Nanobody variants against a HicA-like toxin

The starting design is a 126-residue nanobody that lies against the strands and neighbouring loops of a HicA-like toxin from Actinomycetes. All structures and binding effects are computed, not measured, and may be mistaken.

Target sequence: MNSDIADIVKWARSQEWTVVDDSKGYTRFYNPQGEYITNYPATPSRPNRRMADLKTALKKAGLPWPAPSRKEQRAQRKKGDAK

Starting sequence: EVQLVESGGGVVQPGGSLRLSCAASGFTFSLPVMYWYRQAAGIERELIASIYSPDDTDYVDSVKGRFTISRDNSENTMYLQMNSLRAEDTGLYYCARIKRGAVVTNPRDLNSALYWGQGTLVTVSS

Numbering is sequential along each chain. In the binder's CDR3 loop, A102 and V104 pair with the backbone of target V19, and V104 also with that of target D21. Binder V103 reaches target helix residues V9 and R13. Binder V33 in CDR1, Y52 in CDR2 and I98 in CDR3 gather around target V20. Every substitution is made in the binder and judged against the parent sequence, the best design up to that point.

The first design combines F29M and R100G. F29 only grazes target Q33, whereas R100 forms a salt bridge with target E16. With both in place, the binder is predicted to underperform the parent sequence by a wide margin. No reliable pose emerges. Loss of the salt bridge is a plausible cause, but the two effects cannot be separated.

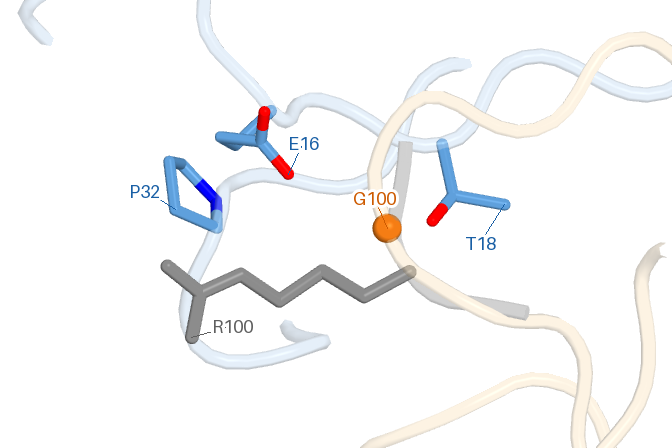
R100G is shown with the old side chain in gray, the new residue in orange and target E16, T18 and P32 in blue. The close-ups each come from a single predicted structure, whose polar contacts are dashed; a bond that most other predictions lack is treated as absent in the text.

G101A adds a methyl group to a glycine that makes a backbone hydrogen bond with target T18. Predicted affinity declines. A101 keeps the bond and touches target E16, but binder R100 loses its salt bridge to that residue and binder T105 leaves target D21. Even a small side chain may shift how CDR3 sits.

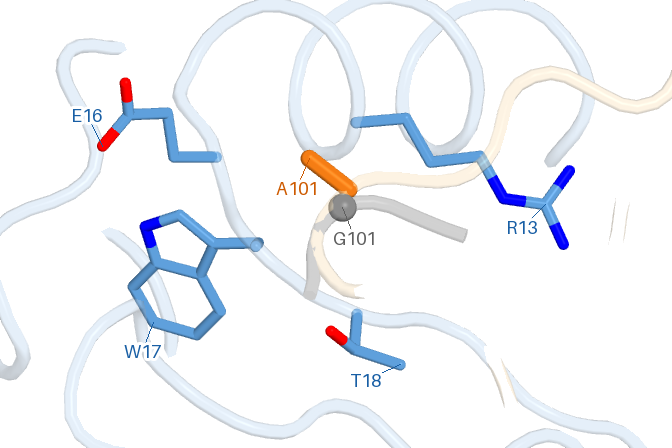
G101A is shown with target R13, E16, W17 and T18.

Y52D replaces a tyrosine that rests against target V20, D22 and R28 and makes a backbone hydrogen bond with target Y30. The model estimates that binding is greatly diminished. The binder cannot be placed with confidence. Aspartate probably gives up the ring's broad packing while bringing a negative charge near target D22.

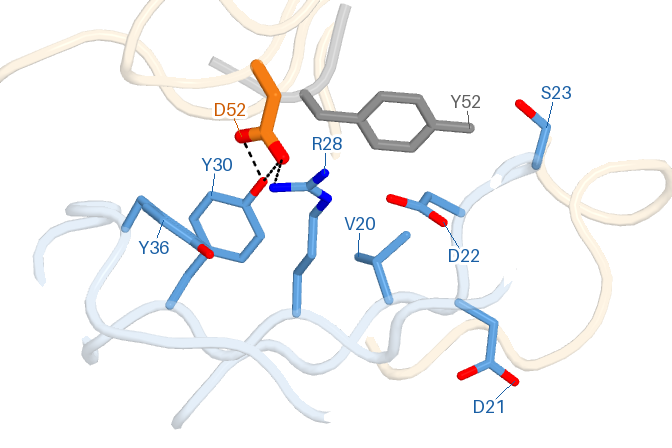
Y52D is shown with target V20, D22, R28 and Y30.

V33W and R100N change a valine lying against target V20 and Y30 and the arginine paired with target E16. The prediction is a large reduction in binding. The pose is uncertain. Tryptophan may be too bulky for the site, and asparagine cannot form the salt bridge, so either could be responsible.

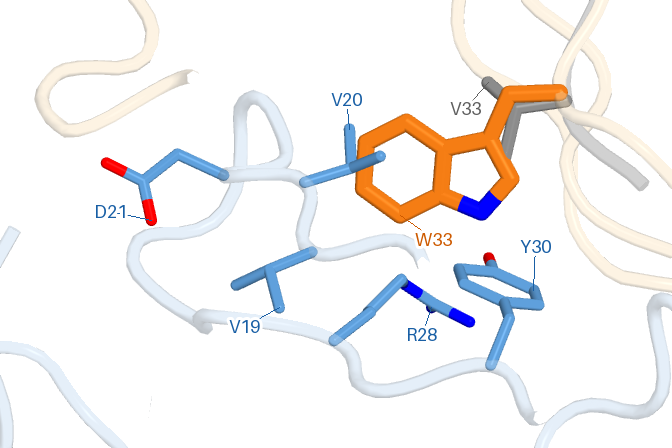
V33W is laid onto the parent pose beside target V20, R28 and Y30.

V33S and I98E alter the same valine and an isoleucine that contacts target T18 and V20. With this pair, the modelled binder falls far short of the parent sequence. No dependable structure results. Both substitutions put polar groups around target V20, which probably needs nonpolar cover.

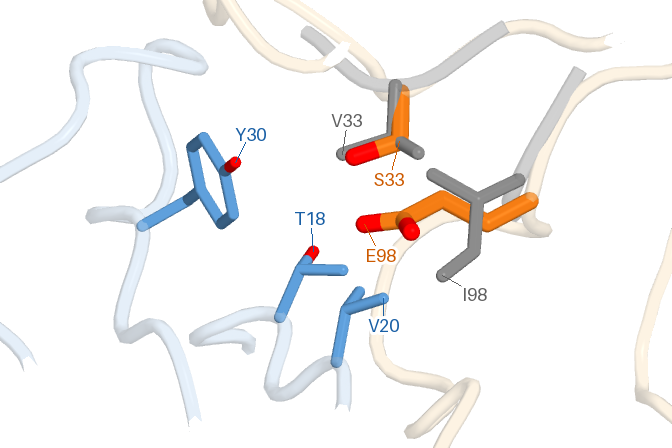
I98E and V33S are laid onto the parent pose beside target T18, V20 and Y30.

G101Q puts a long polar side chain on the glycine bonded to target T18. Computed affinity drops below that of the parent sequence. Q101 touches and hydrogen bonds to target E16, but the bond to target T18 disappears, as do the contacts of binder V103 and T105 with target V9 and D21, respectively. The new interaction seems to come at the expense of the loop's fit.

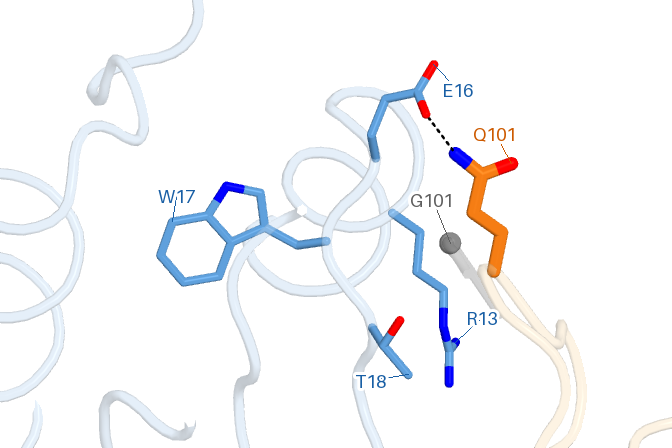
G101Q is shown with target R13, E16, W17 and T18.

F29W enlarges the ring that brushes target Q33. The model estimates essentially no change in binding, and the parent sequence is retained. W29 lies against target Q33 and G34 and hydrogen bonds to the backbone of target P32. These added contacts bring no evident benefit, perhaps because they are peripheral.

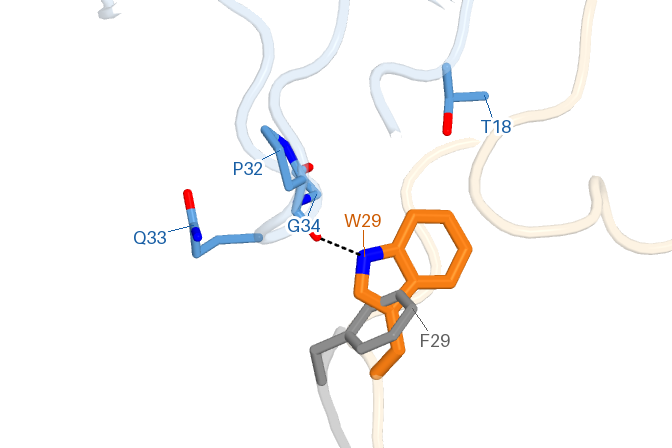
F29W is shown with target T18, P32, Q33 and G34.

G101H and A102W place rings on residues whose backbones bond to target T18 and V19, respectively. The prediction is reduced binding. Without a trustworthy pose the cause is unclear, although the added bulk may disturb the pairing of CDR3 with the target strand.

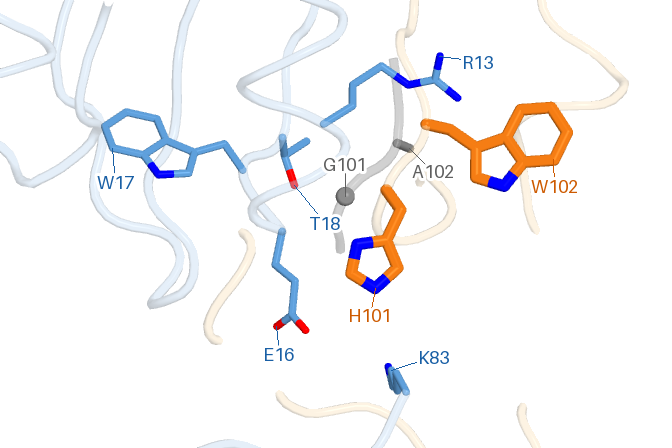
G101H and A102W are shown with target R13, E16, W17 and T18.

R100W and V104F replace the arginine paired with target E16 and the valine whose backbone bonds to target V19 and D21. Carrying both, the binder is expected to perform far worse than the parent sequence. Its placement is unresolved. The lost charge, crowding along the strand, or both may account for this.

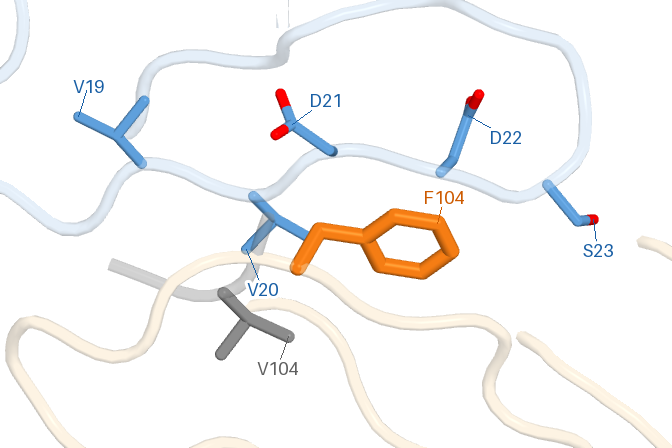
V104F is shown with target V19, V20, D21, D22 and S23.

P32L changes a CDR1 proline that sits against target Y30 and G34. Predicted affinity improves, and this design becomes the parent sequence. L32 keeps those contacts while CDR2 rearranges: binder S53 gains backbone hydrogen bonds to target R28 and Y30, and binder P54 meets target Y36. Some contacts are lost, including the bond from binder Y52 to target Y30. The benefit may therefore arise indirectly, through the neighbouring loop.

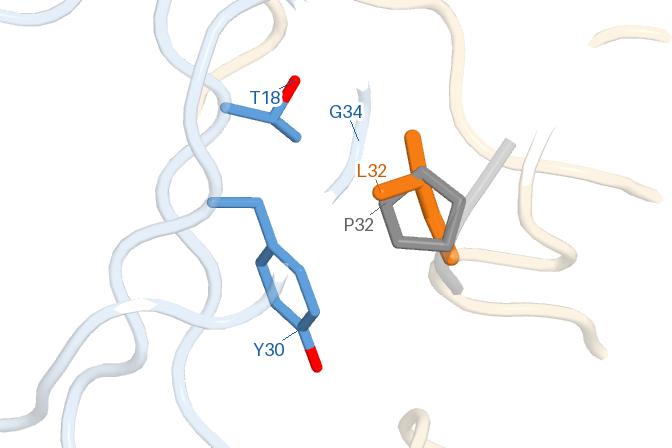
P32L is shown with target T18, Y30 and G34.

I98Y introduces an aromatic ring where isoleucine contacts target T18 and V20. The model estimates sharply diminished binding. Y98 touches only target V20, binder Y52 loses its contact with that valine, and binder D55 loses a salt bridge to target R28. The ring probably takes up too much room and displaces CDR2.

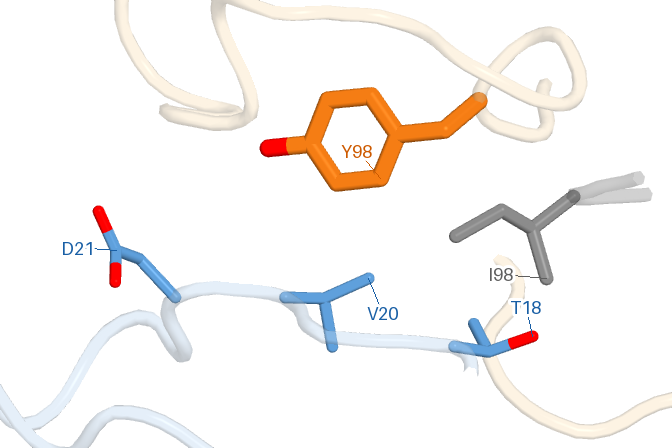
I98Y is shown with target T18, V20 and D21.

Y52E and A102V alter the tyrosine covering target V20, D22 and R28 and the alanine paired with target V19. The prediction is much weaker binding. No pose is well supported. The resemblance to Y52D suggests that an acid near target D22 is unfavorable, though A102V is not tested alone.

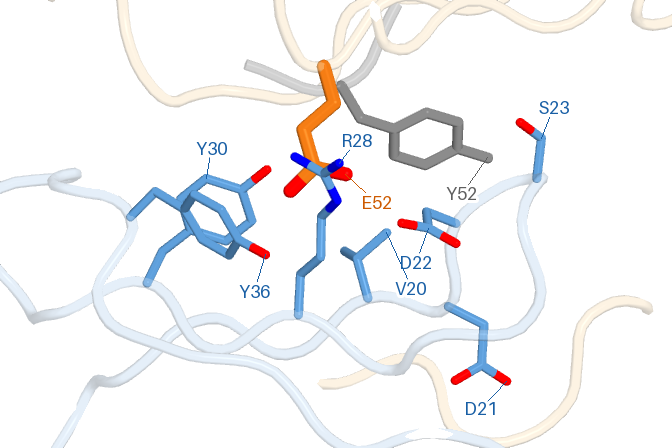
Y52E is laid onto the parent pose beside target V20, D22, R28 and Y30.

A102T changes only the alanine whose backbone pairs with target V19. With threonine in place, the binder is predicted to outbind the parent sequence, and the substitution is carried forward. T102 keeps the backbone bond and gains no contact, while binder R100 loses one with target P32. The contacts do not explain the gain, although threonine's preference for extended backbones may contribute.

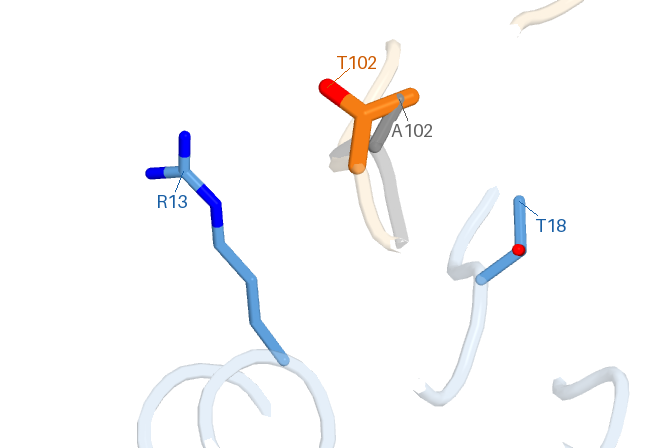
A102T is shown with target R13 and T18.

L32P restores proline where leucine now touches target T18, Y30 and G34. Computed affinity declines, so the parent sequence stands. Binder P32 reaches only target Y30, and binder S53 and P54 lose their interactions with target R28, Y30 and Y36. This is consistent with leucine supporting the CDR2 arrangement in this background.

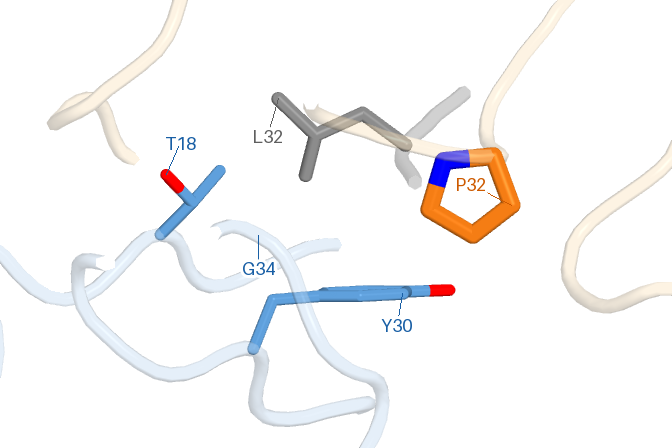
L32P is shown with target T18, Y30 and G34.

The next design pairs L32P, at the same leucine, with I98V, which shortens the isoleucine lying against target T18 and V20. The model estimates that the pair boosts binding, and both enter the parent sequence. V98 contacts target V20. Binder S53 and P54 again lose their interactions, but binder Y52 regains its backbone bond to target Y30 and binder D56 meets target R28. Because L32P alone is unfavorable, the gain points to I98V, whose smaller size may let the loops settle around target V20.

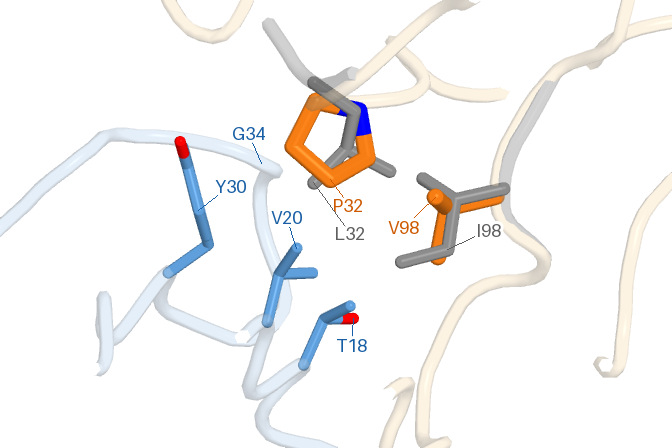
L32P and I98V are shown with target T18, V20, Y30 and G34.

Y52L puts an aliphatic side chain in place of the ring spanning target V20, D22 and R28. The prediction is a large loss of binding. L52 retains contact with target D22 and R28 and the backbone bond to target Y30, but no longer reaches target V20, and binder D56 stops packing against target R28. Nonpolar character alone seems insufficient without the tyrosine's reach and shape.

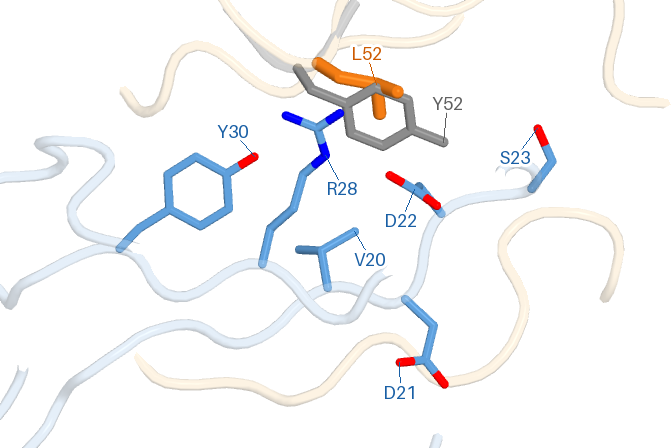
Y52L is shown with target V20, D22, R28 and Y30.

S53P and T102S change a serine with no persistent target contact and the threonine paired with target V19. With both present, the binder is expected to outbind the parent sequence, and both are kept. S102 preserves the strand pairing, and P53 makes backbone hydrogen bonds to target R28 and Y30. Binder Y52 moves its backbone bond to target R28, binder D55 forms a salt bridge with that arginine, and binder P54 meets target Y36. Proline may hold CDR2 in a suitable shape, but neither substitution is isolated.

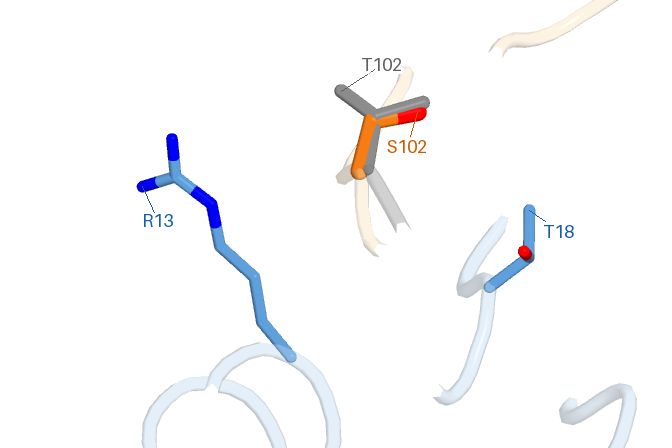
T102S is shown with target R13 and T18.

Y52R and V103A replace the tyrosine on target V20, D22 and R28 and the valine on target V9 and R13. Predicted affinity falls far below that of the parent sequence. The complex cannot be modelled reliably. Arginine may be repelled by target R28, and alanine may leave the helix poorly covered, but their shares are unknown.

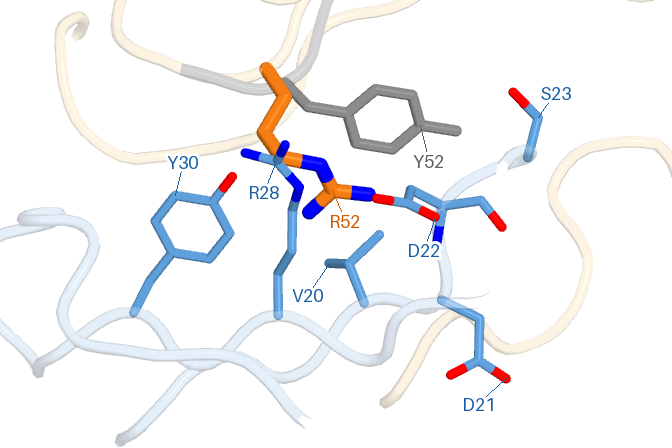
Y52R is laid onto the parent pose beside target V20, D22, R28 and Y30.

The best design overall carries S53P, I98V and A102S relative to the start, with proline restored at position 32. It is predicted to bind far better than the starting design, and its interface is modelled with confidence.

Final sequence: EVQLVESGGGVVQPGGSLRLSCAASGFTFSLPVMYWYRQAAGIERELIASIYPPDDTDYVDSVKGRFTISRDNSENTMYLQMNSLRAEDTGLYYCARVKRGSVVTNPRDLNSALYWGQGTLVTVSS

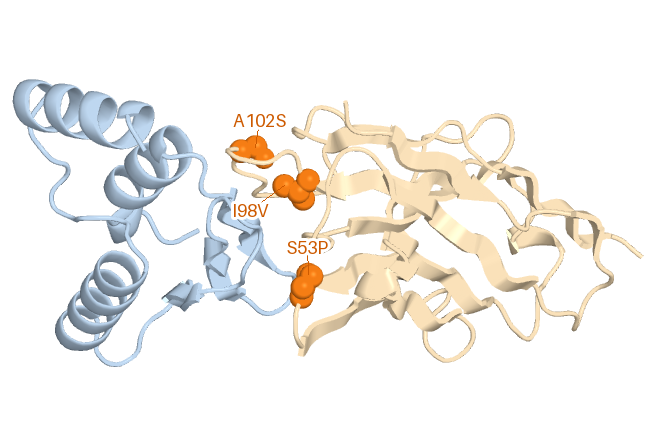
The whole final complex is shown with the target in pale blue, the binder in pale orange and the side chains that differ from the start as orange spheres.

Against this target, the predictions favor closely fitted packing around target V20, supplied by binder V33, Y52 and V98. Tyrosine is preferred to every alternative tried at position 52, and position 98 suits a small, branched, nonpolar side chain. Along the target strand from T18 to D21, they favor CDR3 backbone hydrogen bonds, with glycine at binder position 101, serine or threonine at 102 and valine retained at 104. The best design also keeps binder V103 against the target helix and binder R100 paired with target E16, although neither is varied alone.

Around target R28, Y30 and Y36, the favored CDR2 offers backbone hydrogen bonds from Y52 and P53, packing from P54 and salt bridges from D55 and D56. Leucine at binder position 32 helps alongside I98 but is not required, and a larger ring at 29 adds no predicted affinity. The predictions argue against replacing the ring at 52, adding a side chain at 101 or placing tyrosine at 98. Less directly, the paired substitutions caution against bulky or polar residues at 33, a charge at 98 and removal of the arginine at 100.